# Mutating a minibinder against a DUF4160 protein

The target was a DUF4160 domain-containing protein from Pseudomonadota. Its site consisted mainly of a helix and the following loop, where acidic side chains flanked a largely nonpolar patch.

Target sequence: MLEPLEPKAGQPIPVGEDQSVDAAPFRVVMPTISMFYGIIVALMYEDNDRHHLPHFHVRYQDFKASIAIEDGRVLAGKFPPKQLKLVQAWVELHREDLFADWTLALNGEEPFRIAPLQ

Starting minibinder: GMTKEEAYKLLQEFAKENFGEPFPSKLTPEEERLIKRAMKYSPRVVLKVFYYIEKKRIKKKKQ

Every structure and binding effect described here was computed rather than measured.

The 63-residue binder initially faced the site with its second and third helices, between target Glu96 and Glu109. All mutations were in the binder, and each variant was built on and compared with the best design so far, called the template.

## Variant 1

Phenylalanine in place of Arg37, tryptophan in place of Ala38, tyrosine in place of Ser42 and isoleucine in place of Val45 shifted predicted binding very unfavorably. In the template, Val45 sat against target Glu96, Phe99 and Ala100, and Ser42 hydrogen-bonded to Glu96. Larger side chains may have crowded this patch, but no reliable complex emerged to show it.

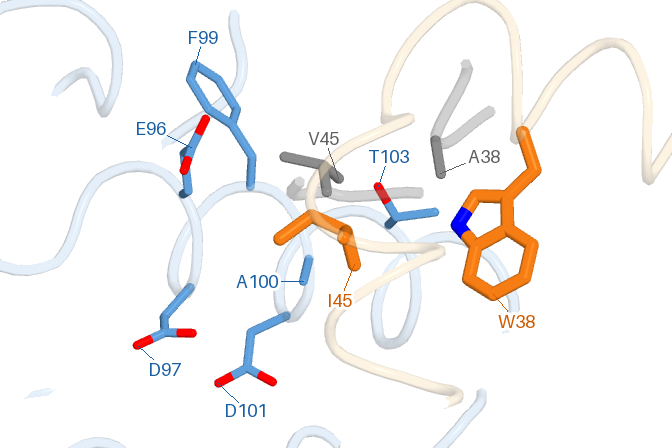
Isoleucine at 45 and tryptophan at 38 are overlaid on the template pose near target Glu96, Phe99 and Thr103, with old side chains gray, new ones orange and target residues blue. Only one of the repeated predictions is pictured each time, with dashes for its possible hydrogen bonds; a bond that most other predictions lack is treated as absent in the text.

## Variant 2

Threonine in place of Leu34, glutamine in place of Ala38, glycine in place of Lys48 and leucine in place of Lys56 were together highly unfavorable for modelled binding. The lysines had formed salt bridges with target Asp97 and Glu109, respectively. The new pose was uncertain, but neither replacement carried a charge, and glycine may also have loosened the helix.

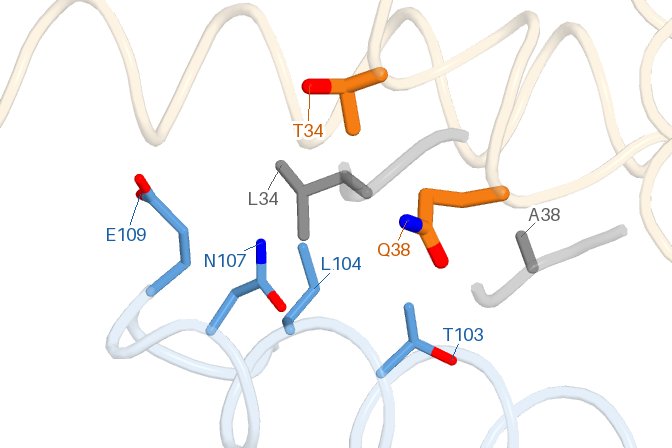
Threonine at 34 and glutamine at 38 are overlaid on the template pose beside target Thr103, Leu104 and Asn107.

## Variant 3

Aspartate in place of Glu30, methionine in place of Ala38 and alanine in place of Arg44 rendered the binder less potent in the prediction. Alanine could not keep Arg44's salt bridge to target Glu96, while aspartate preserved a negative charge that had lain near target Glu109. The lost bridge was a plausible cause, though the variant could not be placed reliably.

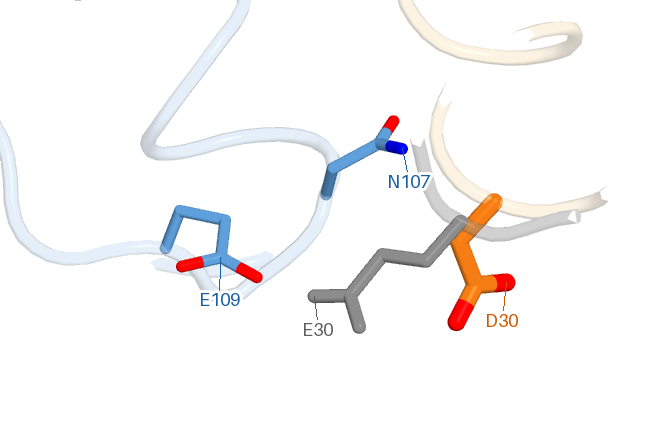
Aspartate at 30 is overlaid on the template pose near target Asn107 and Glu109.

## Variant 4

Next to the template, the variant with phenylalanine in place of Glu30, methionine in place of Leu34, isoleucine in place of Tyr41 and alanine in place of Val49 was predicted to bind far worse. Tyr41 had rested on target Pro54 and Phe99 and hydrogen-bonded to Trp102, while Val49 covered target Ala100 and Thr103. Shrinking both perhaps hollowed out the interface, although the new contacts were unresolved.

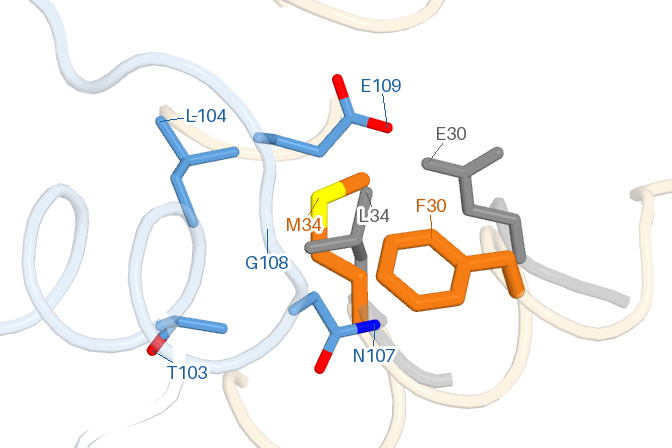
Methionine at 34 and phenylalanine at 30 are overlaid on the template pose near target Thr103, Asn107 and Glu109.

## Variant 5

Isoleucine in place of Arg33, glutamate in place of Arg37, valine in place of Ala38 and arginine in place of Val45 shifted computed binding unfavorably. No dependable pose resulted. Arg37 had lain against target Thr103 and Leu106, and glutamate there brought negative charge toward an acidic site. Arginine may also have fitted poorly into Val45's space.

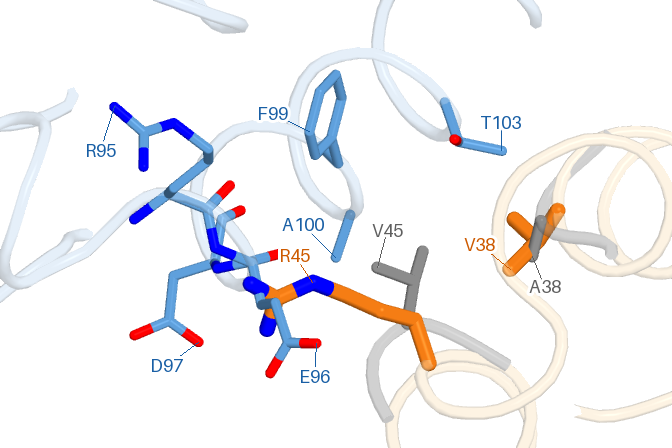
Arginine at 45 and valine at 38 are overlaid on the template pose near target Glu96, Phe99 and Thr103.

## Variant 6

Asparagine in place of Leu34, glutamine in place of Ala38, valine in place of Tyr41 and leucine in place of Val45 were strongly unfavorable for predicted binding. Leu34 had touched target Thr103, Leu104, Asn107 and Glu109. A shorter, polar residue there, plus the loss of Tyr41's ring, probably weakened packing, but the binder's placement was uncertain.

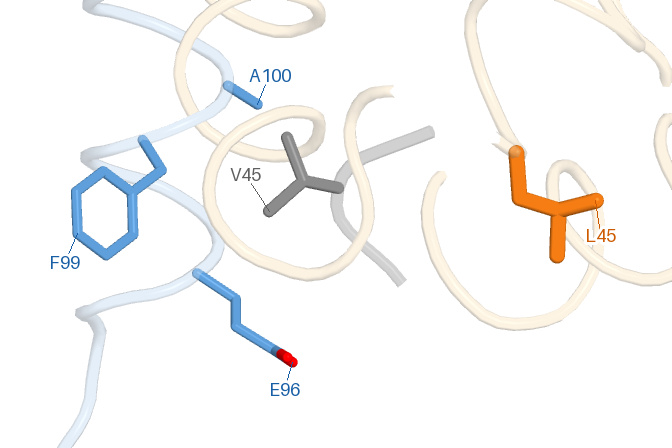
Leucine at 45 is overlaid on the template pose beside target Glu96, Phe99 and Ala100.

## Variant 7

Tyrosine in place of Arg37, asparagine in place of Val45, histidine in place of Tyr52 and arginine in place of Lys56 left the modelled binder much less potent. Tyr52 had contacted target Leu104 and hydrogen-bonded to Glu109. Without a trustworthy pose the cause stayed open, though burying a polar amide at 45 could have been costly.

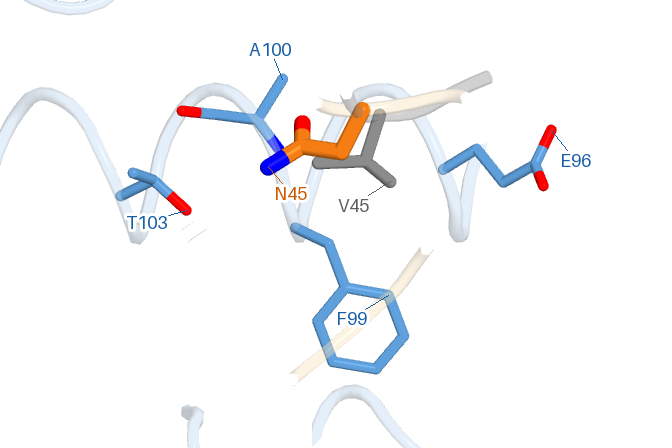
Asparagine at 45 is overlaid on the template pose near target Glu96, Phe99 and Ala100.

## Variant 8

Against the template, the variant with arginine in place of Glu30, serine in place of Arg33, asparagine in place of Arg37 and threonine in place of Tyr41 was expected to bind far worse. Its contacts could not be assigned. Arginine at 30 should have complemented target Glu109, so lost packing at 37 and 41 may have outweighed any gain.

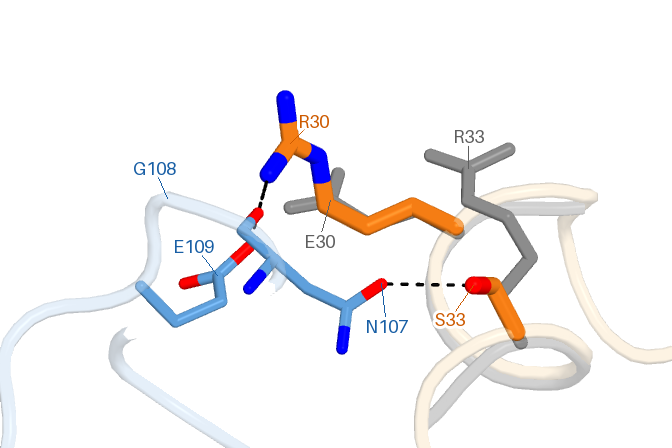
Arginine at 30 and serine at 33 appear with target Asn107 and Glu109.

## Variant 9

Threonine in place of Ala38, valine in place of Tyr41 and valine in place of Tyr52 shifted predicted binding sharply for the worse. No convincing complex was found. Both tyrosines had supplied packing and a hydrogen bond, and valine lacked their reach and hydroxyl. The added beta-branched residues may also have strained the helices.

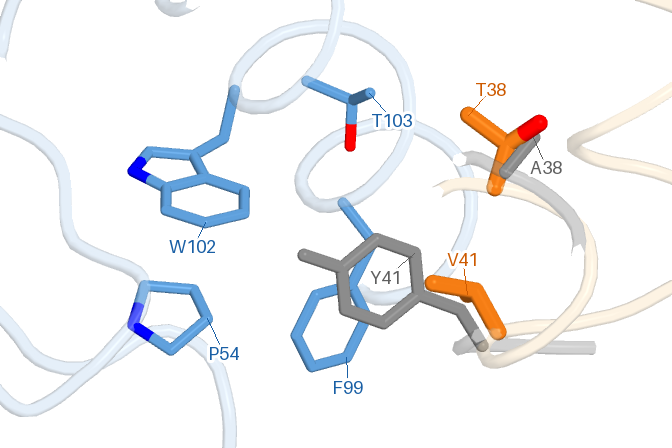
Valine at 41 and threonine at 38 appear with target Pro54, Phe99, Trp102 and Thr103.

## Variant 10

Glutamine in place of Arg33, alanine in place of Lys48 and histidine in place of Tyr52 were roughly neutral for computed binding. The salt bridge to target Asp97 and the hydrogen bond to Glu109 disappeared, but Ala48 and His52 both met target Phe112, and binder Glu30 no longer sat near Glu109. These changes may have cancelled out. The starting design remained the template.

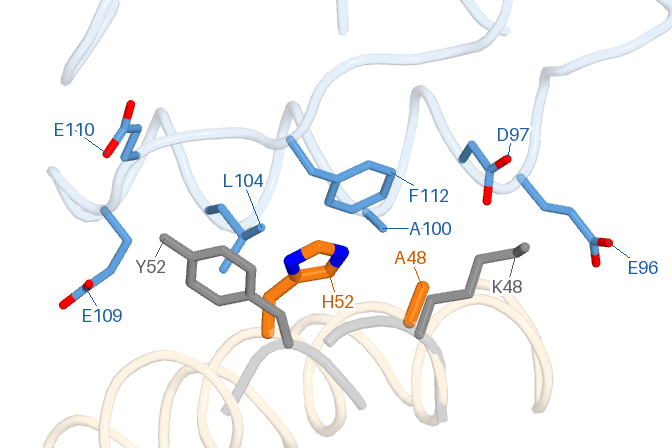
Alanine at 48 and histidine at 52 appear with target Asp97, Glu109 and Phe112.

## Variant 11

Methionine in place of Leu34 and arginine in place of Lys59 rendered the binder more potent in the prediction, and both were carried forward. Met34 kept leucine's contacts with target Thr103, Asn107 and Glu109, missing Leu104 in this model. Position 59 had no consistent target contact before or after, so the contacts did not explain the gain.

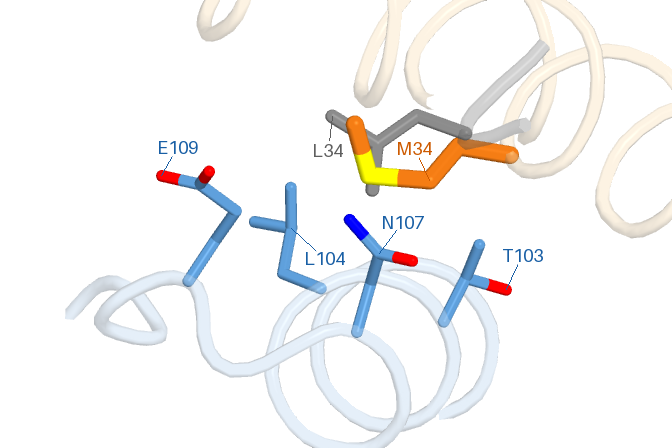
Methionine at 34 appears with target Thr103, Leu104, Asn107 and Glu109.

## Variant 12

Next to the new template, the variant with aspartate in place of Glu30, alanine in place of Val45 and arginine in place of Val49 was predicted to bind far worse and was dropped. The valines had met the target around Ala100. A gap at one and a long, charged side chain at the other probably spoiled that fit, though no reliable pose confirmed this.

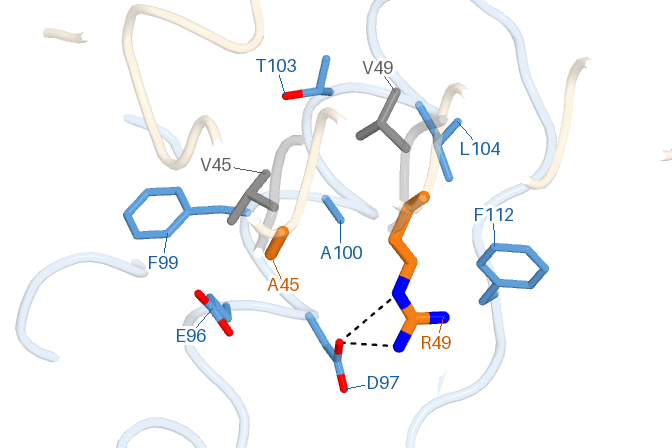
Arginine at 49 and alanine at 45 appear with target Phe99, Ala100 and Thr103.

## Variant 13

Lysine in place of Glu30 and leucine in place of Lys48 shifted modelled binding favorably, and both entered the template. Where glutamate had faced a like charge, Lys30 formed a salt bridge with target Glu109 and hydrogen-bonded to the backbone of Asn107. Leu48 still touched target Asp97 and Ala100, and binder Arg44 took over the bridge to Asp97, while binder Arg33 lost a hydrogen bond to Asn107. Turning repulsion into attraction likely helped, but neither mutation was tested alone.

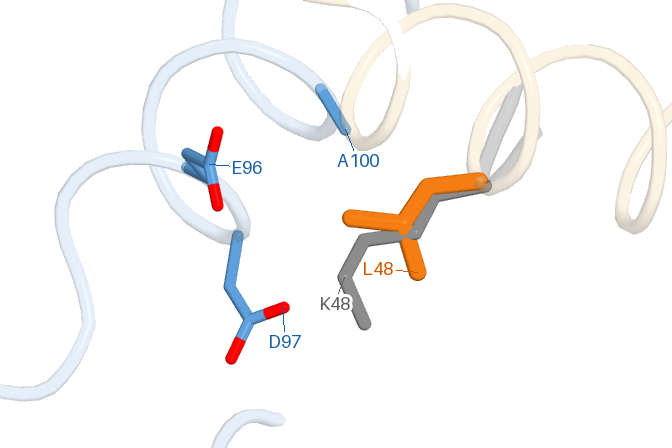
Leucine at 48 appears with target Glu96, Asp97 and Ala100.

## Variant 14

Threonine in place of Asn18, glutamine in place of Arg37 and isoleucine in place of Leu47 were favorable for predicted binding, and all were kept. Gln37 traded arginine's packing against target Thr103 and Leu106 for a hydrogen bond to Asn107, a natural partner for another amide. Positions 18 and 47 stayed off the interface, and binder Met34 and Leu48 lost some packing. The new bond may have contributed, as may changes within the fold.

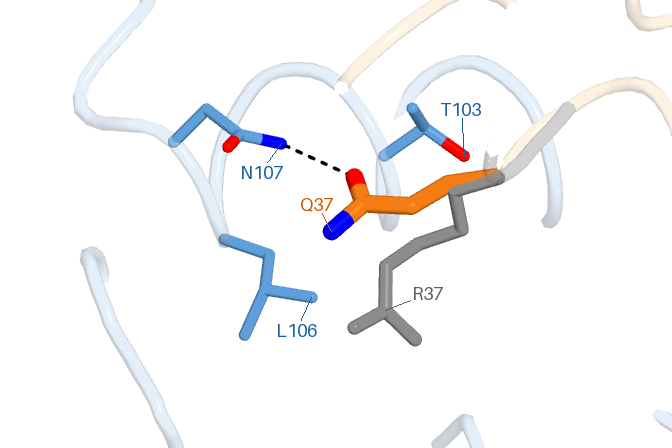
Glutamine at 37 appears with target Thr103, Leu106 and Asn107, with the old binder overlaid on the new pose.

## Variant 15

Methionine in place of Leu11, glutamate in place of Lys16, lysine in place of Glu17 and histidine in place of Tyr52 raised the binder's computed potency, giving a new template. Of these positions, only 52 engaged the target. Tyr52 had by then settled against target Phe112, whereas His52 lay against Leu104 and Glu109 and hydrogen-bonded to the latter. The smaller ring may have suited this setting, although histidine had also been part of losing variant 7 and neutral variant 10.

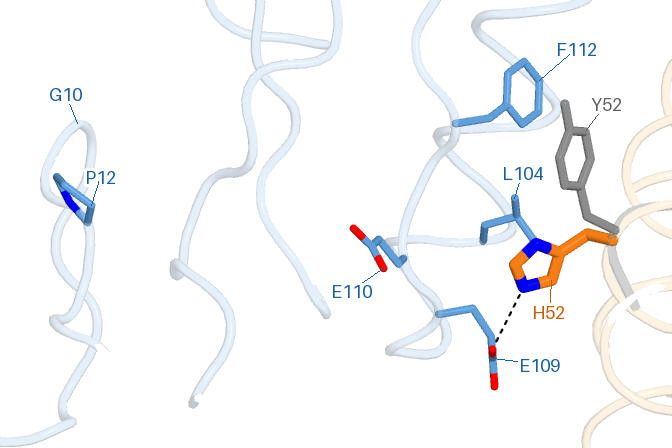
Histidine at 52 appears with target Leu104, Glu109 and Phe112.

## Variant 16

Compared with the template, the variant with asparagine in place of Arg44, lysine in place of Leu48 and glutamine in place of Lys56 was predicted to bind about equally well and was not adopted. Salt bridges from 44 to target Glu96 and Asp97, and from 56 to Glu109, were lost. However, Asn44 hydrogen-bonded to Glu96 and Lys48 bridged to Asp97, which perhaps compensated.

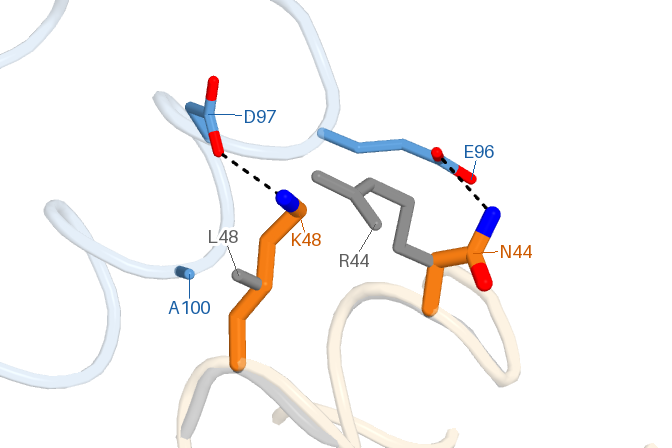
Lysine at 48 and asparagine at 44 appear with target Glu96, Asp97 and Ala100.

## Variant 17

Glycine in place of Ser25, isoleucine in place of Lys26, methionine in place of Glu54 and arginine in place of Lys55 shifted predicted binding favorably, and all were retained. Neither the loop pair nor the third-helix pair touched the target consistently, before or after. Binder Leu48 gained contact with target Phe112, so an indirect adjustment was possible, but the cause remained unclear.

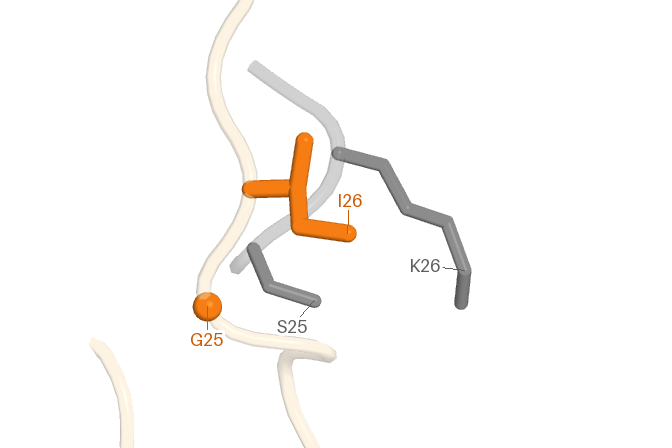
Glycine at 25 and isoleucine at 26 are shown with no target residue close enough to draw.

## What the target wanted

Variant 17 was the best design, with far better predicted binding than the start. It combined the mutations of variants 11, 13, 14, 15 and 17.

Final sequence: GMTKEEAYKLMQEFAEKTFGEPFPGILTPKEERMIKQAMKYSPRVVILVFYHIMRKRIRKKKQ

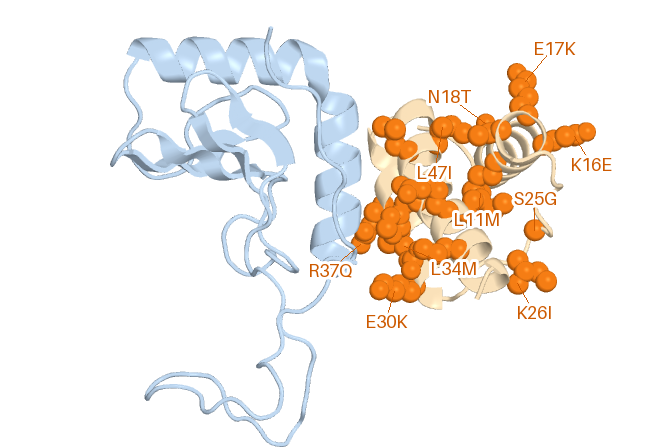
The final complex shows the target in pale blue, the binder in pale orange and side chains changed from the start as orange spheres.

The predictions favored a nonpolar center: compact valines at binder positions 45 and 49 over target Ala100, tyrosine at 41 against Phe99, methionine at 34 against Thr103 and leucine at 48 reaching Phe112. Around it they favored polar partners, with binder Lys30, His52 and Lys56 meeting target Glu109, binder Arg33 and Gln37 meeting Asn107, and binder Ser42 and Arg44 meeting Glu96 and Asp97. The charges at 44, 48 and 56 tolerated some rearrangement.

The predictions argued against an acid at 30 facing target Glu109, and against replacing binder Ala38, Tyr41, Val45 or Val49, since every variant that altered one of those four fared worse. Mutations always came in groups, so each single-position preference remained an inference.